# An antibody Fv against a DUF559 domain

The antibody in this study covers a patch of helices and loops, rich in arginine, on a DUF559 domain-containing protein from Betaproteobacteria. Every structure and every effect on binding described here is predicted by computation, not measured.

Target sequence: MQRISPQSRNFSRQLRSKMTDAESHLWRRLRGRQIDGLKFRRQHPVGKFILDFACIEVKLAIEVHGGQHGELLTSDRTRTEWLEQQGWKILRFWNNEVLQNTGDVVEQIHRTITVSLNLNTPSP

Starting Fv: VH: QVQLVQSGAEVKKPGASVKVSCKASGYTFTDFMIHWVRQAPGQGLEYMGWINPNNGNANYAQKFQGRVTMTRDTSISTVYMEVRRLRSDDTAVYYCATEVDDEDVWGQGTLVTVSS VL: DIVMTQSPSSLSASVGDRVTITCRASQNILKYLHWYQHEPGKAPKLLIYAASSLYGGVTSRFSGSGSGTDFTLTISTLQPEDFATYYCLQDLYFPDTFGGGTKVDIK

Predicted structure:
């Protein structure tokens, strides 16, 4: 039994999705290939889920959540497990982290990408 | 083509207010933040803050907190920047700017002159 | 606020010269350093973003380097149209902050 309605959630996100302040703030740092020349996409579908931001080349998903205590932790775990089975790495940040500690958020994203690039790039 | 067009030059007395408009076209207005920057005569560029046109929320550099208000009207794809209690050192060219789909776009600038 | 210390504040150079402008951040800003060209009466024009990436349509005479706190803009072969004031900008930490500017006068 699915606890999330994938078709309903997908269409709802696609039809109503406008970026929050935090998402807009973070997108300014991800766009334009600003991190190691990698392309990030907004609202990227993977299976039944829509990722807030995604870098397909290194399979990195970035999710920005309202509040410090997400309301459906079990739902988040199920989503994470499925995406990880598909080879995705997921970073999650709270809205206030993005708005108040942008540099730390971006630095963590940059470090995660650096590790992924080293693992995915063979030695000469 | 992404474009920001600002309202015309203004002359104000100290203590008055000024409201500069910035009309966006060529993109989805509510998807991208708009920033405000000014340059006083003989000075460098100075960042003022941003507005999110989707929800009307704004954030101001501390120097401008309490005197500057940014608003928007989504029906005409326009943001406004108001400076209250003007002083002579608020004389500057005021710019709006945005970053859309890898484009860096600026308005043409609005000269605000505050003279006693 | 992040302080951006830009030097020199002005310089004079001849057409064909190699020009170097530096910018130092008061704390680590990774590569979130952008270079703008500003001519009187015009809006600022983005040249280099993310420390070293050339903005679309900008001549390759401009290049940028650096990361962390120390950054450099280089004009490889100065041309008459490069007479302008140049600004660095950091946008990793709110508020965005500009350097003090470098005025380039051509002899």

The prefixes H: and L: mark the heavy and light chains, and target residues carry no prefix. Numbering is sequential along each chain. At the start, the heavy chain lies over K18, D21, S24, H25 and R42, the light chain covers R29, Q34, G103, V106 and E107, and both meet at R28. Each candidate is compared with the parent sequence, the best design up to that point.

## 1. H:N55R + L:L30I

Predicted affinity is much lower with H:N55R + L:L30I. In the parent sequence, H:N55 in CDR-H2 hydrogen-bonds to D21, and L:L30 in CDR-L1 rests against E107. Arginine could in principle pair with D21, but it is far longer than asparagine, while isoleucine moves a branch closer to the backbone. The complex cannot be modelled reliably, and either mutation could be responsible.

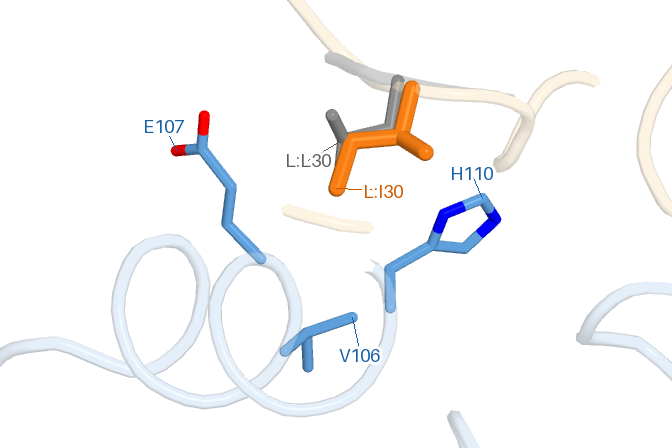
L:L30I near target V106, E107 and H110, with the old side chain in gray, the new one in orange and target residues in blue. The close-ups each come from a single predicted structure, whose polar contacts are dashed; the text goes by what most predictions agree on, which may be fewer bonds.

## 2. L:L92F + L:Y93F

L:L92F + L:Y93F also gives a far lower predicted affinity. These CDR-L3 neighbours originally lie against G103, with L:L92 also touching V106. One mutation adds a rigid ring and the other removes a hydroxyl. Crowding against the helix is plausible, but with no dependable structure the two effects cannot be separated.

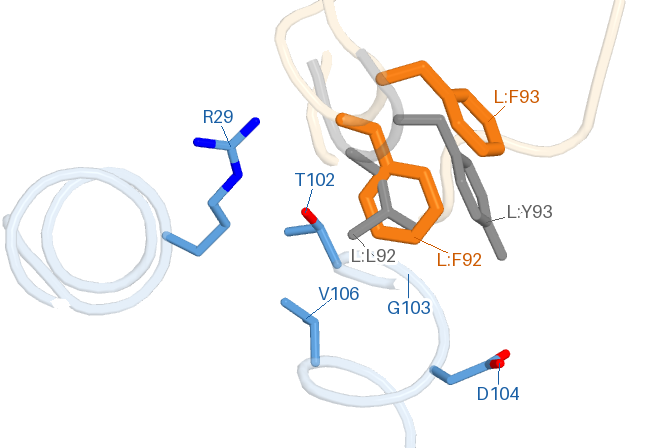
L:L92F + L:Y93F beside target R29, T102, G103, D104 and V106.

## 3. L:Y32L

With L:Y32L, predicted affinity is lower. This CDR-L1 tyrosine hydrogen-bonds to the R29 backbone and fits against R29, Q34 and V106. Leucine has neither the hydroxyl nor the broad ring, which probably accounts for the loss, although its own placement is uncertain.

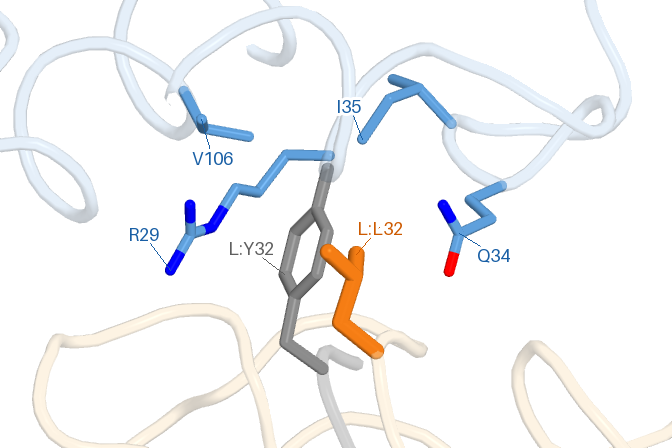
L:Y32L among target R29, Q34, I35 and V106.

## 4. H:D102Y

H:D102Y leads to a much lower predicted affinity. The CDR-H3 aspartate forms a salt bridge with R31 and a hydrogen bond to the G32 backbone. Tyrosine removes the charge and puts a large ring against this loop. Either change could matter, and no clear binding mode emerges to distinguish them.

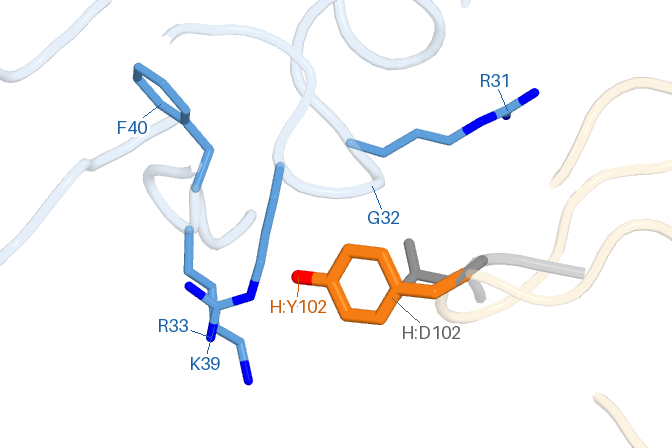
H:D102Y near target R31, G32, R33, K39 and F40.

## 5. L:Y49L

Predicted affinity is lower for L:Y49L. Although it belongs to the framework, L:Y49 reaches the target, hydrogen-bonding to the G32 backbone and leaning on Q34. The shorter leucine cannot make that bond, a likely cost even though the new arrangement is unresolved.

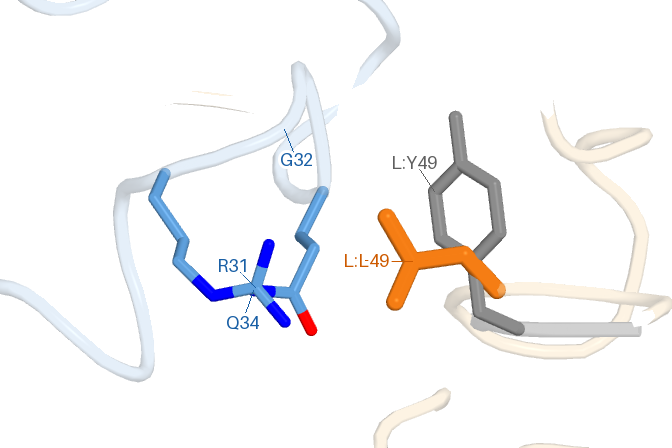
L:Y49L beside target R31, G32 and Q34.

## 6. L:S53N

The mutation L:S53N lowers predicted affinity. This CDR-L2 serine has no persistent contact with the target, and the asparagine version yields no trustworthy complex. The contacts do not explain the result.

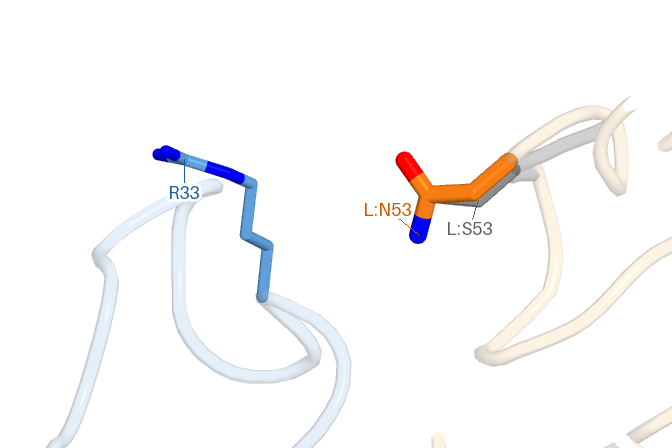
L:S53N near target R33.

## 7. L:A50N

For L:A50N, predicted affinity is far lower. The methyl group of L:A50, in CDR-L2, sits against Q34. Asparagine might seem a good partner for a glutamine, but it needs more room and must shed water to be buried. A tight space is the likely reading, though the mutant cannot be placed with confidence.

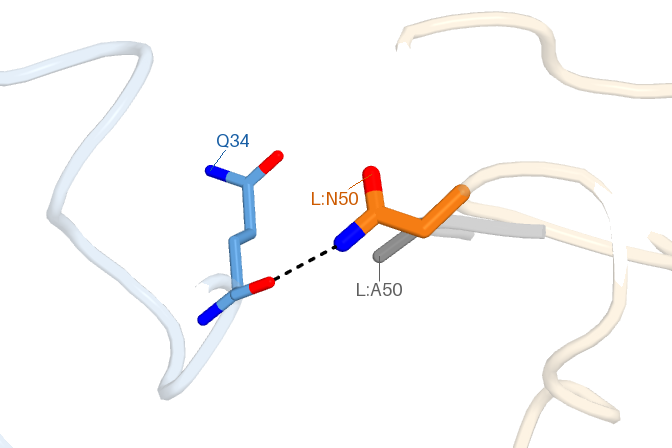
L:A50N next to target Q34.

## 8. H:D31Q

H:D31Q leaves predicted affinity about the same. In CDR-H1, the aspartate's salt bridge with R42 gives way to a glutamine hydrogen bond, and the longer side chain also touches S17. The new contacts seem to offset the lost charge pair. With no gain, the parent sequence is still the starting design.

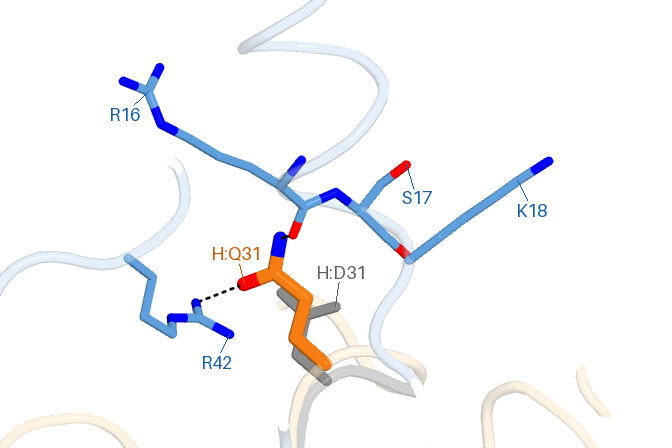
H:D31Q among target R16, S17, K18 and R42.

## 9. H:F32L + L:L92I

Together, H:F32L + L:L92I give a lower predicted affinity. H:F32 in CDR-H1 only grazes W27 and R42, whereas L:L92 lies on G103 and V106. Both replacements stay hydrophobic but change shape. The modelled complex is too uncertain to show which one fits less well.

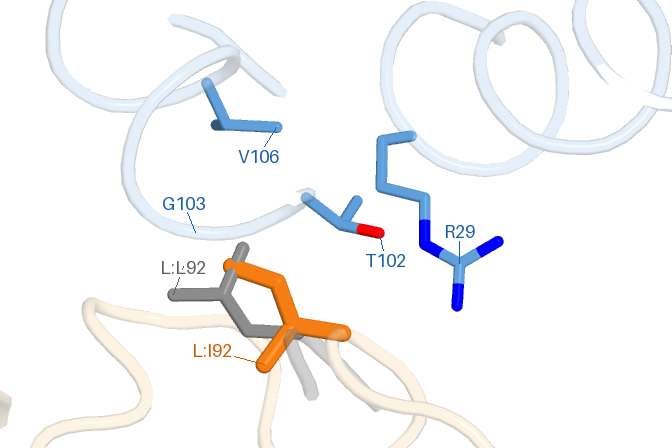
L:L92I near target R29, T102, G103 and V106.

## 10. H:N52W

Predicted affinity comes out lower with H:N52W. The CDR-H2 asparagine sits against D21 and hydrogen-bonds to it. Tryptophan can also donate a hydrogen bond, but its bulky ring is unlikely to reproduce that close geometry, and no well-defined complex results.

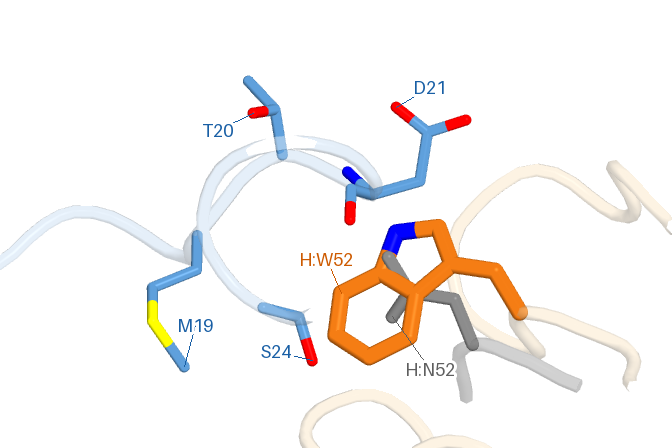
H:N52W beside target M19, T20, D21 and S24.

## 11. H:F32D

H:F32D gives a higher predicted affinity. Where phenylalanine only brushed W27 and R42, aspartate forms a salt bridge with R42, and the backbone of neighbouring H:D31 gains a hydrogen bond to the same arginine. Elsewhere, H:D102 loses its salt bridge with R31. A charged partner for R42 apparently outweighs both that loss and the loosely used ring. This candidate becomes the parent sequence.

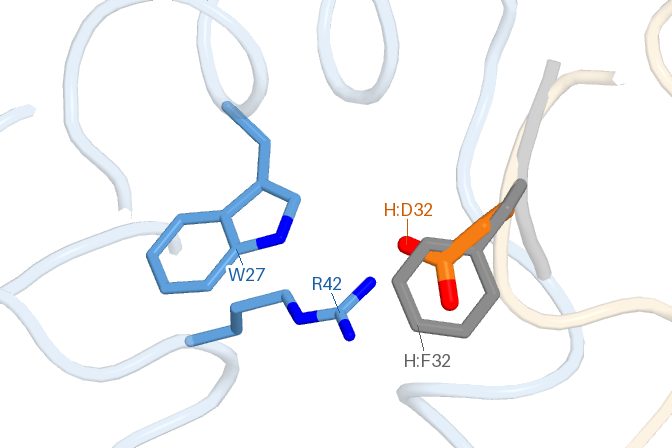
H:F32D near target W27 and R42.

## 12. H:N55T

With H:N55T, predicted affinity is higher. Threonine keeps the hydrogen bond that asparagine made to D21 and also settles against that residue. Its compact, branched side chain seems to supply a donor and a close fit at once. The mutation joins H:F32D in the parent sequence.

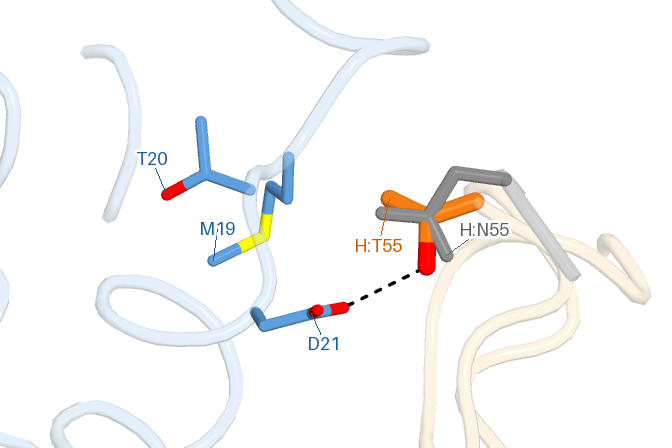
H:N55T beside target M19, T20 and D21.

## 13. L:A50D

Predicted affinity is much lower for L:A50D. The alanine against Q34 is again replaced, and again the complex is poorly defined. Since neutral asparagine fares similarly, charge alone is an unlikely cause. Added size or polarity would explain both results.

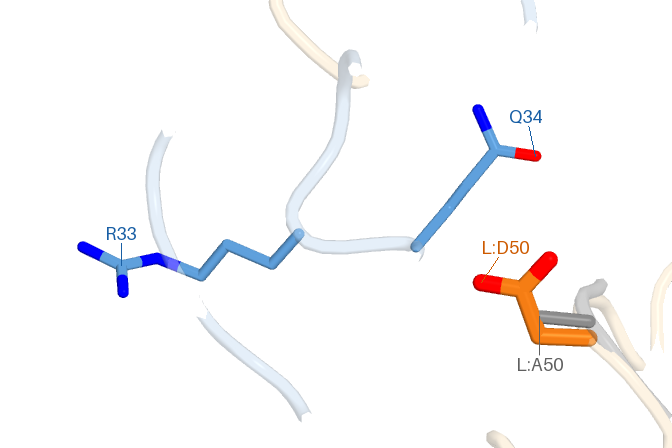
L:A50D near target R33 and Q34.

## 14. L:Y32R

L:Y32R results in a lower predicted affinity. Arginine keeps tyrosine's packing and backbone hydrogen bond at R29, and adds hydrogen bonds to Q34 and the R28 backbone. However, it brings a positive charge close to R29 and no longer packs against Q34 or V106, while L:D91 loses its packing and salt bridge with R28. Taken with the leucine result, this suggests that the site favors a neutral ring with a polar tip.

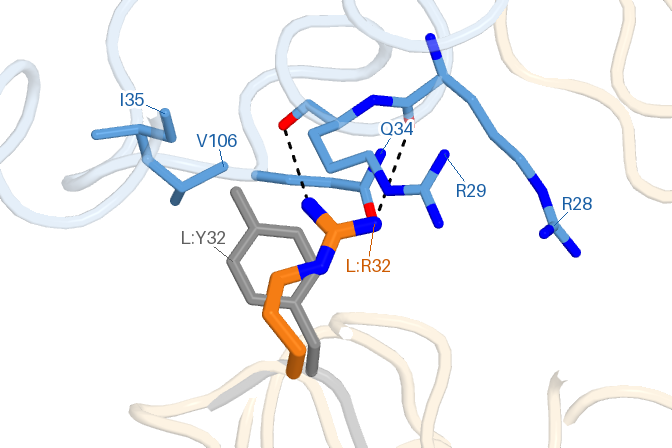
L:Y32R among target R28, R29, Q34, I35 and V106.

## 15. H:N54H + L:D91T

Predicted affinity is higher with H:N54H + L:D91T. In CDR-H2, histidine stays against K18 but lacks the hydrogen bond that H:N54 makes to the M19 backbone in the parent sequence. H:N52 now bonds there instead. In CDR-L3, threonine gives up aspartate's salt bridge with R28, while keeping the packing on R28 and the backbone hydrogen bond to R29.

Elsewhere, H:D31 gains a salt bridge with R16 and contact with S17, and H:M33 loses contact with D21. The benefit may come from this wider adjustment and cannot be assigned to either mutation. Both enter the parent sequence.

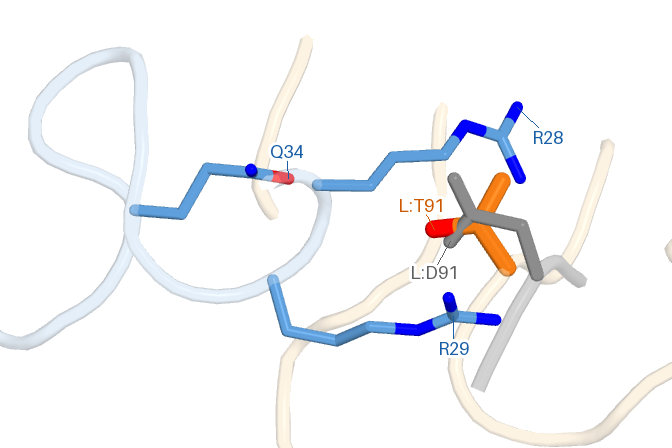
L:D91T beside target R28, R29 and Q34.

## 16. L:Y93E

The mutation L:Y93E makes predicted affinity higher. Tyrosine simply rests on G103, whereas glutamate hydrogen-bonds to its backbone. G103 lies near the start of a helix, where free backbone NH groups often suit a carboxylate, and this may explain the gain. The mutation is kept.

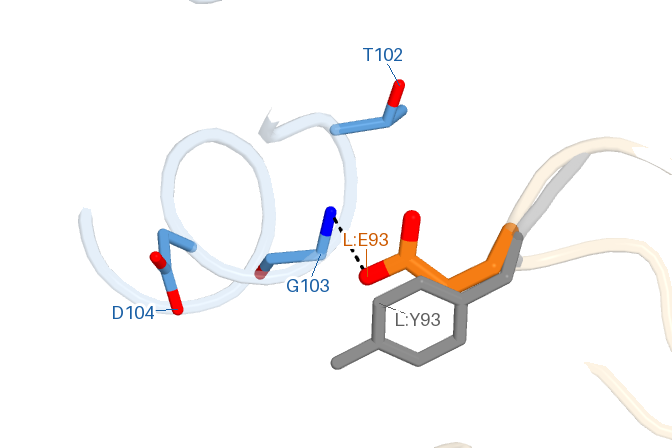
L:Y93E near target T102, G103 and D104.

## The resulting design

The best design carries H:F32D + H:N54H + H:N55T + L:D91T + L:Y93E. Its predicted affinity is much higher than that of the starting Fv, and its interface is modelled with confidence.

Final Fv: VH: QVQLVQSGAEVKKPGASVKVSCKASGYTFTDDMIHWVRQAPGQGLEYMGWINPHTGNANYAQKFQGRVTMTRDTSISTVYMEVRRLRSDDTAVYYCATEVDDEDVWGQGTLVTVSS VL: DIVMTQSPSSLSASVGDRVTITCRASQNILKYLHWYQHEPGKAPKLLIYAASSLYGGVTSRFSGSGSGTDFTLTISTLQPEDFATYYCLQTLEFPDTFGGGTKVDIK

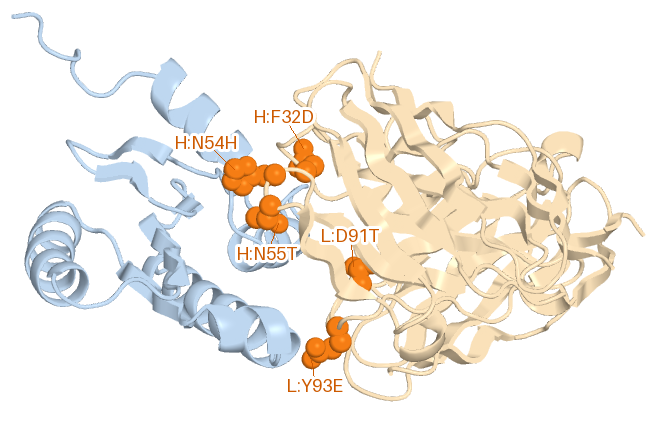
The whole final complex, with the target in pale blue, the binder in pale orange and the side chains that differ from the start as orange spheres.

## What this target wants from a binder

The predictions favor acidic side chains facing the target's arginines: H:D32 at R42, H:D31 at R16, and H:E99 and L:D96 at R28. Not every charge pair seems necessary, since glutamine is tolerated at H:31 in the starting design and L:91 can be threonine alongside H:N54H. Around D21, they favor compact hydrogen-bond donors, namely H:N52, H:T55 and H:N57, with H:M33 and H:W50 providing packing and H:H54 resting on K18.

On the light chain, the favored arrangement is tyrosine at L:32 against R29, Q34 and V106, a small alanine at L:50 against Q34, and glutamate at L:93 for the G103 backbone. Leucine at L:92 covers G103 and V106, though its replacements are tested only in pairs. H:D102, L:Y49 and L:S53 are best left alone on this evidence, even though they make no steady contact in the final model.

The predictions argue against bulky rings at H:52 and H:102, larger polar residues at L:50, leucine in place of the tyrosines at L:32 and L:49, and a positive charge beside R29.